The target is a DUF3885 domain-containing protein from Clostridium, and the sequence may be one domain of it. The starting design is a nanobody, a single antibody domain that binds mainly through loops called CDRs. Residues in both chains are numbered sequentially along the sequences shown, not by an antibody scheme.

Target sequence: MTVNQFKEDTITNDLSFFYRDKEYFIFLLNDGYHVGQYDDESNEKVFGKYKDIDKNFNDMIENWFIEDKLLKNIINEIKINY
Starting design: QVKLQESGGGLVQPGESLTLSCAVSVRLPGYPDLGWYRQAPGKQREMVASISYEGSELYLDSVKGRFTVSRDNTKNTVKLQMNSLKPEDTAIYYCNAKLKLYSSAYDYWGQGTQVTVSS

Predicted complex (target, then binder):
């Protein structure tokens, strides 16, 4: 999937996805993108420092590490739960 | 957006039963409480039943013994079994999820389903 398709999915849906054997979530809420790993509350983060949703999305994909990899680098490796 | 969809409402006679169901569109993080609220015309919305992730139940006093809340975490559903219905149970019933993420707390609400108990 393209980065733009992924962005649209995060805006129109609250997502869960697998990366390898773990499940993660991306929820766009009133104060920005809330992200984390299911069953591990210590990995929750908020990307919401901008008013612009596009800027918060870019901040998320460029700064959220999943198993020491940036989200932007693994978008084609995640398995989104539709 | 998380979506909560109620079903099972309708028109019944006093003493009859209904089962409400609520489907949650995605697995919710943070071990949320799920529950049911109702609002009759001209009244404030009131909690009817709540169930924690672990299965602890809380009920409005006027429905205790008649209503039973349950959840299925694998199907992301919450149900309300309503027995011995009375006219005073007439209301719009709303599904609710109480979610705490990071430092924020969120309530999600369904659109509601009408329950009418005729006299």
């Amino acid at each position: 999937m393209t980065v733009n398709q992924f962005k649209e999915d995060t805006i129109t849906n609250d997502l869960s996805f697998f990366y390898r054997d773990k499940e993660y979530f991306i929820f766009l809420l009133n104060d920005g993108y809330h992200v984390g790993q299911y069953d591990d509350e210590s990995n929750e983060k908020v990307f919401g420092k901008y008013k612009d949703i596009d800027k918060n999305f870019n901040d998320m994909i460029e700064n959220w590490f999943i198993e020491d990899k940036l989200l932007k680098n693994i978008i084609n490796e995640i398995k989104i739960n539709y | 957006q998380v979506k909560l969809q109620e079903s099972g409402g309708g028109l019944v006679q006093p003493g009859e039963s209904l089962t409400l169901s609520c489907a949650v569109s995605v697995r919710l993080p943070g071990y949320p409480d799920l529950g049911w609220y109702r609002q009759a015309p001209g009244k404030q919305r009131e909690m009817v039943a709540s169930i924690s992730y672990e299965g602890s139940e809380l009920y409005l006093d006027s429905v205790k013994g008649r209503f039973t809340v349950s959840r299925d975490n694998t199907k992301n559903t919450v149900k309300l079994q309503m027995n011995s219905l009375k006219p005073e149970d007439t209301a719009i019933y709303y599904c609710n999820a109480k979610l705490k993420l990071y430092s924020s707390a969120y309530d999600y609400w369904g659109q509601g389903t009408q329950v009418t108990v005729s006299s």

In the model, the nanobody sits on a mixed surface. The target's F25 and F27 offer greasy, aromatic ground, with L29 and H34 close by, while E23, D31, D39, E41 and E44 surround it with negative charge. From the first CDR, the binder's R27 forms salt bridges with the target's E23 and D39, its backbone hydrogen-bonds to Y38, and P29 nestles among F25, F27 and Y38. V26 and L28 touch F27. At the binder's front end, the backbones of Q1 and V2 hydrogen-bond to the target's D14. From the third CDR, L101 rests on F25 and H34, the backbone of Y102 hydrogen-bonds to E44, S104 hydrogen-bonds to D31, and Y106 reaches L29, D31 and H34.

Everything here, shapes and changes in binding alike, comes from computation; nothing was measured in a laboratory. Each variant below is compared with the working design, the best one so far.

What happens when one edit in the first CDR and two in the third arrive together, as Y31N/L101F/Y102T? Predicted affinity is higher, and all three edits join the working design. L101 touched the target's F25 and H34; F101 touches both and adds L29. T102 keeps the backbone hydrogen bond to E44 and adds one from its side chain. N31 only grazes D39, where Y31 also brushed E41. Nearby, the binder's L99 now meets F27. The broader aromatic face of phenylalanine probably suits this greasy patch, but the three edits came together, so none can claim the gain alone.

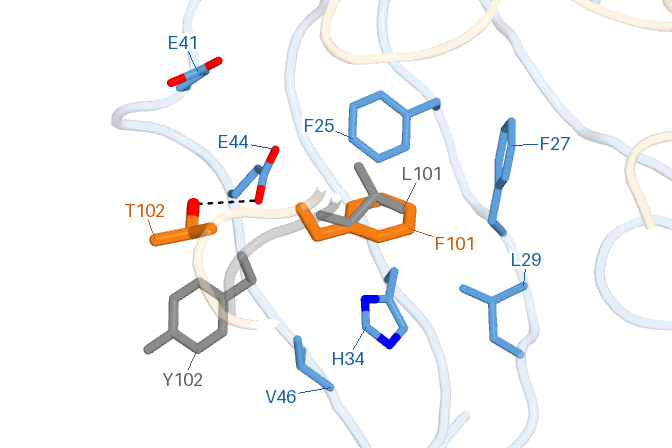
Close-up of L101F/Y102T, with the old side chains gray, the new ones orange and the target's residues, including F25, L29, H34 and E44, blue. In every panel, a dashed line is a polar contact in that particular model; the discussion ignores those that don't recur across predictions.

G30, also in the first CDR, has no steady contact with the target. What does a long, positively charged side chain do there, as in G30R? This edit is predicted to impair binding, so G30 stays. The model does not settle on a placement for this variant, so no new contacts can be read. Negative charges lie nearby on the target, yet the contacts give no reason for the loss.

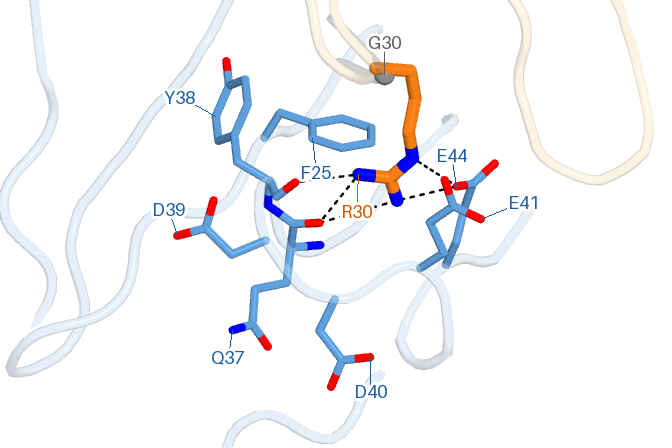
Close-up of G30R, with the target's Y38, D39, E41 and E44 among the residues drawn.

How does the complex respond to larger aromatic side chains in the first CDR and a lysine in the third, in R27W/P29F/Y106K? The variant is predicted to destabilize the complex severely, and the working design is unchanged. R27 had salt bridges to the target's E23 and D39, P29 sat against F25, F27 and Y38, and Y106 touched L29 and hydrogen-bonded to D31. The new placement is too uncertain to say what replaces them. Tryptophan carries no charge to pair with E23 and D39, which is a likely part of the problem, but the three edits cannot be separated.

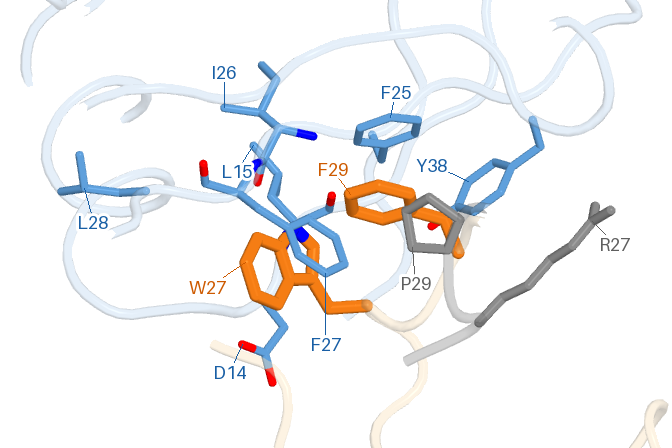
Close-up of R27W/P29F, with the variant laid onto the earlier design's pose and the target's F25, F27 and Y38 among the residues drawn.

What does a slightly longer polar side chain bring to the third CDR, in S104N? Predicted affinity is about the same, and S104 is kept. In the working design S104 merely brushes the target's H34, whereas N104 hydrogen-bonds to D31. Asparagine's greater reach probably makes that bond possible, but by itself it does not shift the prediction.

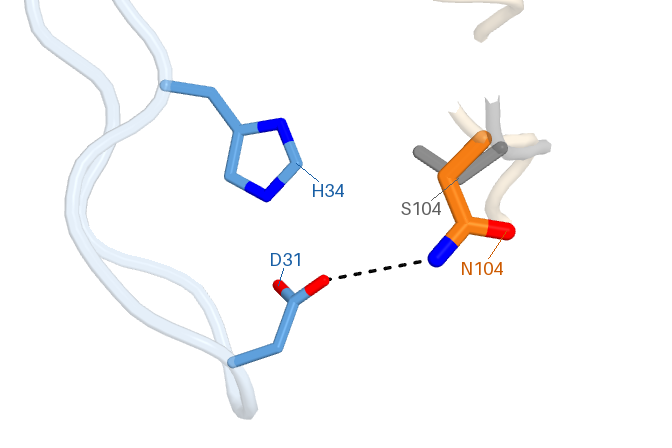
Close-up of S104N, with the target's D31 and H34 drawn.

Can the working design take threonine at 27 together with tyrosine at 31 and 101, as R27T/N31Y/F101Y? Predicted binding is far weaker, and none of these edits is kept. At stake were R27's salt bridges to the target's E23 and D39, N31's light touch on D39, and F101's contacts with F25, L29 and H34. The model finds no dependable placement, so the new contacts are unknown. Threonine is short and uncharged and cannot replace arginine's salt bridges, which may explain part of the drop; the shares of the two tyrosines stay unknown.

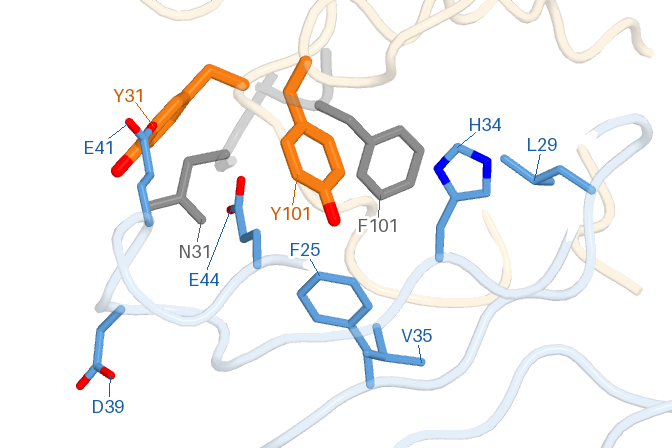
Close-up of N31Y/F101Y, with the target's F25, L29, H34 and D39 among the residues drawn.

V26 opens the stretch of the first CDR that meets the target, and it touches F27. What does a slightly larger greasy side chain do there, in V26I? It is predicted to improve binding, and I26 enters the working design. I26 still rests on the target's F27 and now also reaches L15 and S16. The likely reason is size: isoleucine covers more of the surface while staying nonpolar.

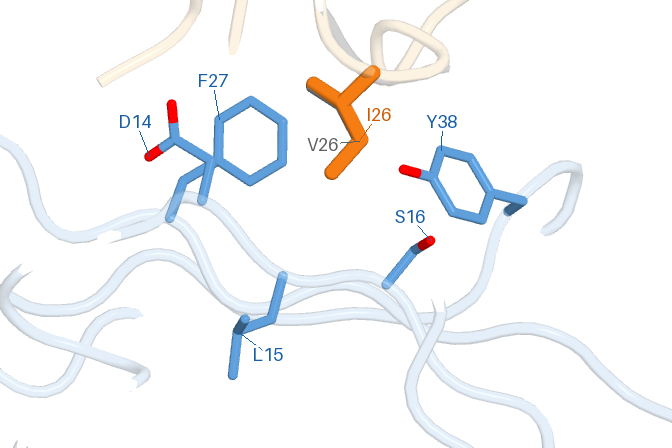
Close-up of V26I, with the target's L15, S16 and F27 among the residues drawn.

Two positions along, what does trimming a greasy side chain do, in L28V? Predicted affinity is lower, and L28 stays. In the working design L28 only skims the target's Y38, and the variant has no reliable placement to compare. The contacts therefore don't explain the loss.

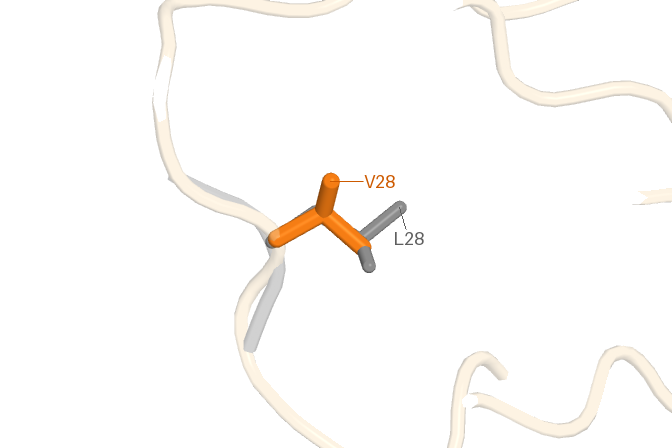
Close-up of L28V, where no target residue is close enough to be drawn.

P29 sits among the target's F25, F27 and Y38. What if a much larger aromatic side chain takes its place, in P29W? The edit is predicted to weaken the complex, and P29 is retained. W29 still meets F25 and Y38 and gains E41 and E44, but it gives up F27. Around it, the binder's V2 loses its backbone hydrogen bond to D14 and its contact with F27, and I26 loses L15. New contacts from F101 to E44 and from Y108 to D14 do not make up for this in the prediction. Tryptophan's bulk is probably too much for this spot.

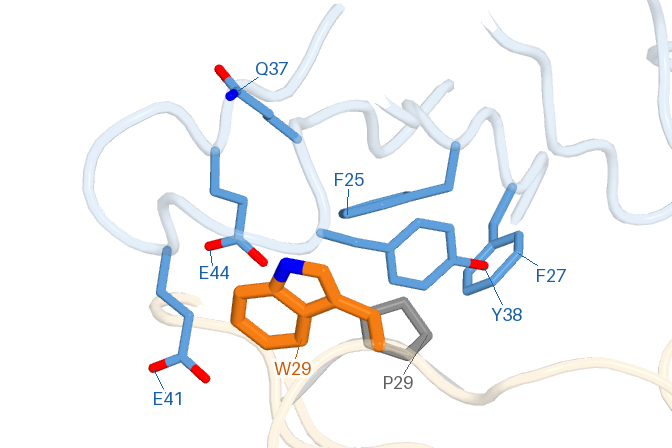
Close-up of P29W, with the target's F25, F27, Y38, E41 and E44 among the residues drawn.

What if arginine at 30 is tried again, this time with three edits in the third CDR, as G30R/S103N/S104N/Y106T? Predicted binding is stronger, and all four edits are carried forward. R30 now lies along the target's E41 and E44 and forms salt bridges with both. N104 hydrogen-bonds to N30 and D31, and N103 just grazes D31. There are costs: T106 only skims L29, without the hydrogen bond Y106 made to D31, and R27 loses its salt bridge with E23 in this model. Opposite charges plausibly help at position 30, but G30R was unfavorable in its earlier setting, so the gain belongs to the combination.

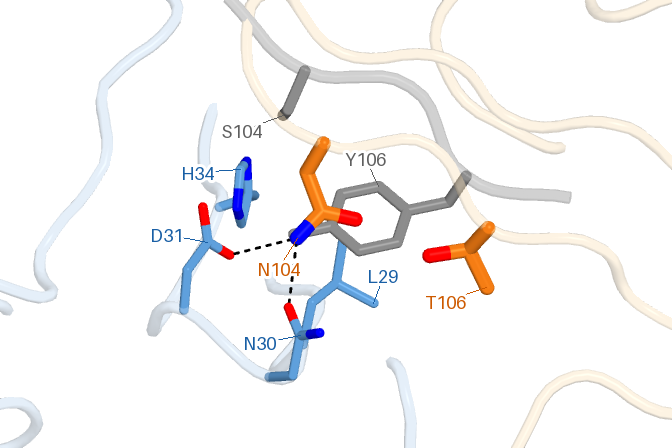
Close-up of S104N/Y106T, with the target's L29, N30, D31 and H34 drawn.

Does position 101 need an aromatic ring, or will a branched greasy side chain serve, as in F101I? Predicted affinity is lower, and F101 stays. I101 touches the same target residues as before, F25, L29 and H34. T102 even gains a hydrogen bond to H34 and contacts with E44 and V46, while N104 loses its contact with D31. This list hardly accounts for the drop; the smaller, non-aromatic side chain may simply cover the patch less well.

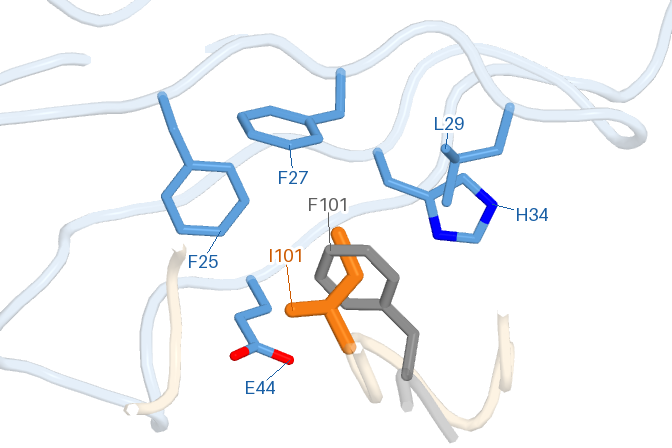
Close-up of F101I, with the target's F25, L29, H34 and E44 among the residues drawn.

What does a compact proline do at the same position, in F101P? It is predicted to destabilize the complex strongly, and the working design keeps F101. P101 has no steady contact with the target, so the touches on F25, L29 and H34 are all gone. The binder's P29 also comes away from Y38, R30 loses its salt bridge with E41, and L99 leaves F27. Proline is probably too small to fill the place of the aromatic ring.

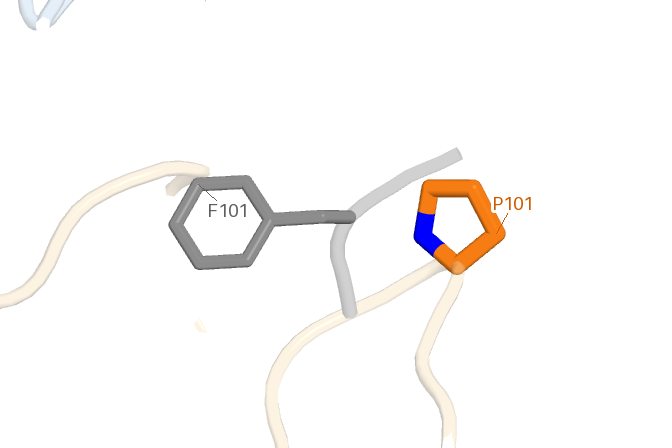
Close-up of F101P, with the old binder laid onto the new pose and no target residue close enough to be drawn.

L99, near the start of the third CDR, rests on the target's F27. What follows from shortening it, in L99V? Predicted binding is stronger, and V99 joins the working design. Surprisingly, V99 itself has no steady contact with the target. Its neighbors move instead: F101 trades F25 for F27, and T102 hydrogen-bonds to E44 through both backbone and side chain, while L28 loses F27. The smaller side chain may leave room for this rearrangement, though the contacts alone do not prove it.

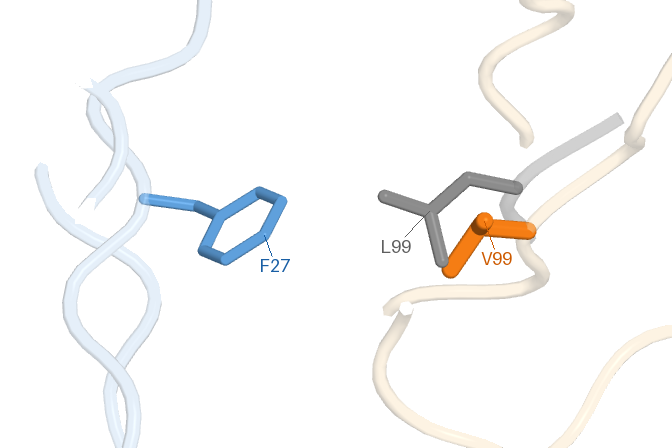
Close-up of L99V, with the target's F27 drawn.

N31 now hydrogen-bonds to the target's D39. What happens when a greasy side chain replaces it, in N31I? The edit is predicted to impair binding badly, and N31 stays. I31 makes no steady contact with the target, and the whole binder shifts. V2 loses its contacts with D14 and F27, including the backbone hydrogen bond to D14. P29 gains a backbone-to-backbone hydrogen bond with D39, and R30 gains contact with F25 and a hydrogen bond to the backbone of Q37, but the prediction still falls steeply. The likely reason is polarity: isoleucine's side chain cannot hydrogen-bond to D39.

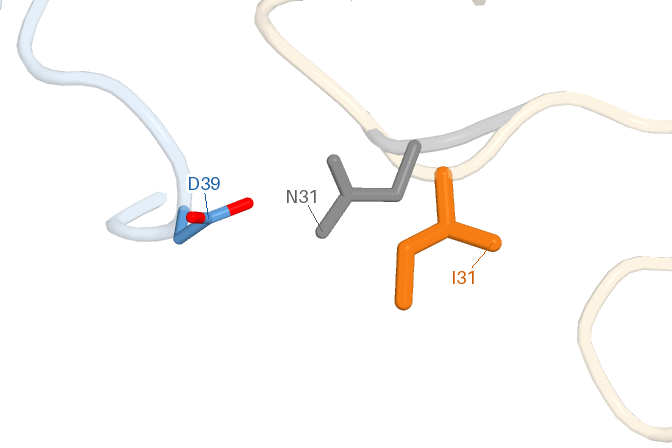
Close-up of N31I, with the target's D39 drawn.

How do four edits fare when one keeps a positive charge and another reverses one, in R27K/R30E/F101N/Y108M? Predicted affinity is far lower, and none is carried forward. The working design had R27 paired with the target's E23 and D39, R30 paired with E44, F101 spread over F27, L29, H34 and E44, and Y108 grazing F27 and L29. The variant has no trustworthy placement, so their replacements cannot be judged. A negative side chain at 30 would probably be repelled by E41 and E44, but the four effects cannot be told apart.

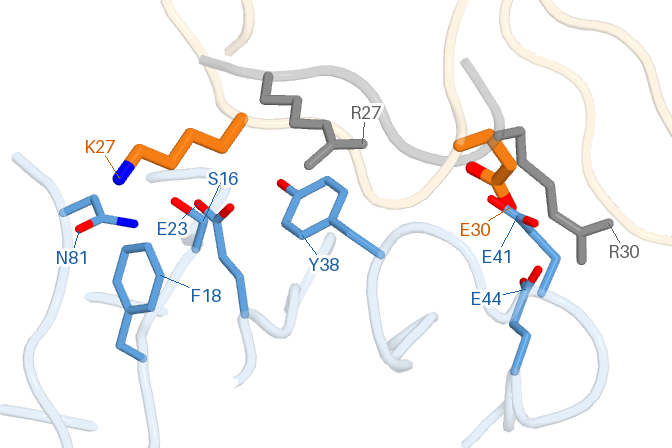
Close-up of R27K/R30E, with the variant laid onto the earlier design's pose and the target's E23, Y38, E41 and E44 among the residues drawn.

What is left at position 27 when the charge goes but a greasy side chain remains, in R27L? The complex is predicted to be less stable, and R27 is kept. L27 still lies against the target's Y38, and its backbone still hydrogen-bonds there, but both salt bridges, to E23 and D39, are gone. N31 also loses its hydrogen bond to D39. Contact between L28 and F27 and a hydrogen bond from R30 to the backbone of E41 are not enough to compensate. Loss of the positive charge is the likely cause.

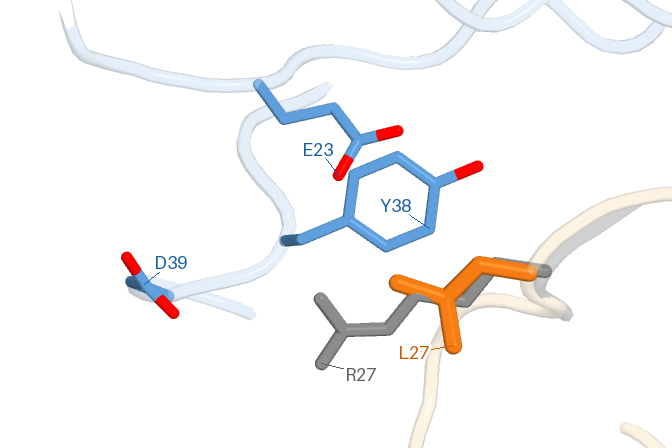
Close-up of R27L, with the target's E23, Y38 and D39 drawn.

And what of I26P/R30Y/T106I/Y108F, two edits in each of the two loops? Predicted binding is much weaker, and the working design stands. P26 keeps the target's F27 but loses L15 and S16. Y30 touches F25 and E41 and hydrogen-bonds to E44, in place of R30's salt bridge. I106 grazes L29 just as T106 did, and F108 rests on L29 more firmly. Elsewhere, N31 loses its hydrogen bond to D39, F101 its contact with F27, and N104 its contact with L29, while L28 gains F27. Losing the charge at 30 may contribute, but no single edit can be blamed.

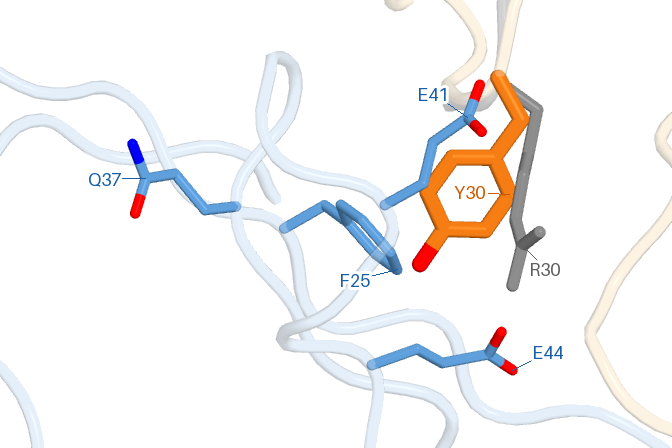
Close-up of R30Y, with the target's F25, Q37, E41 and E44 drawn.

The best design overall is therefore the one that took up L99V. It differs from the start by V26I, G30R, Y31N, L99V, L101F, Y102T, S103N, S104N and Y106T, and its predicted affinity is far higher than the starting design's.

Final design: QVKLQESGGGLVQPGESLTLSCAVSIRLPRNPDLGWYRQAPGKQREMVASISYEGSELYLDSVKGRFTVSRDNTKNTVKLQMNSLKPEDTAIYYCNAKVKFTNNATDYWGQGTQVTVSS

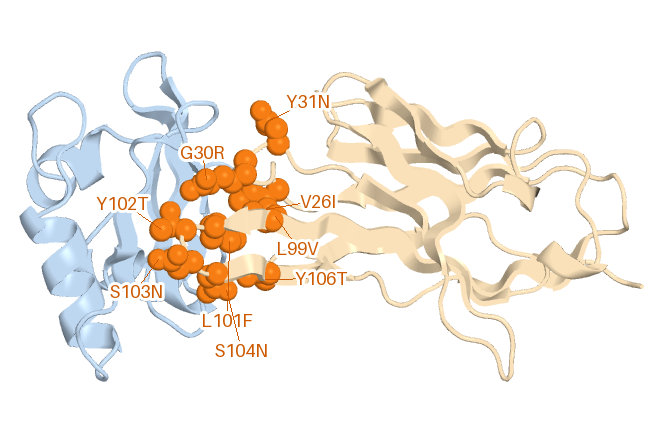
The whole final complex, with the target pale blue, the binder pale orange and the side chains that differ from the start shown as orange spheres.

What does this target want from a binder? The predictions favor a greasy center with charged and polar partners around it. At 101, they favor phenylalanine over the target's F27, L29 and H34: isoleucine is weaker and proline much weaker, while tyrosine and asparagine failed only in company. At 26, isoleucine improves on valine by reaching L15 and S16 as well as F27. At 29, compact proline is preferred to tryptophan.

Around that center, position 27 calls for arginine, facing E23 and D39. Leucine there is worse, and lysine, though also positive, was tried only within a losing group. Position 31 favors asparagine, which can hydrogen-bond to D39; isoleucine there is costly. Arginine at 30 can pair with E41 and E44, but it helped only alongside edits in the third CDR, so its neighbors matter. Threonine at 102 and asparagine at 104 supply hydrogen bonds to E44 and to N30 and D31, though asparagine at 104 made no difference when tried alone.

Some positions matter without much contact. Valine at 99 helps although it does not touch the target, and leucine at 28 is better left alone for reasons the contacts do not show. Above all, the predictions advise against removing the positive charge at 27, placing a greasy side chain at 31, or giving up the aromatic ring at 101.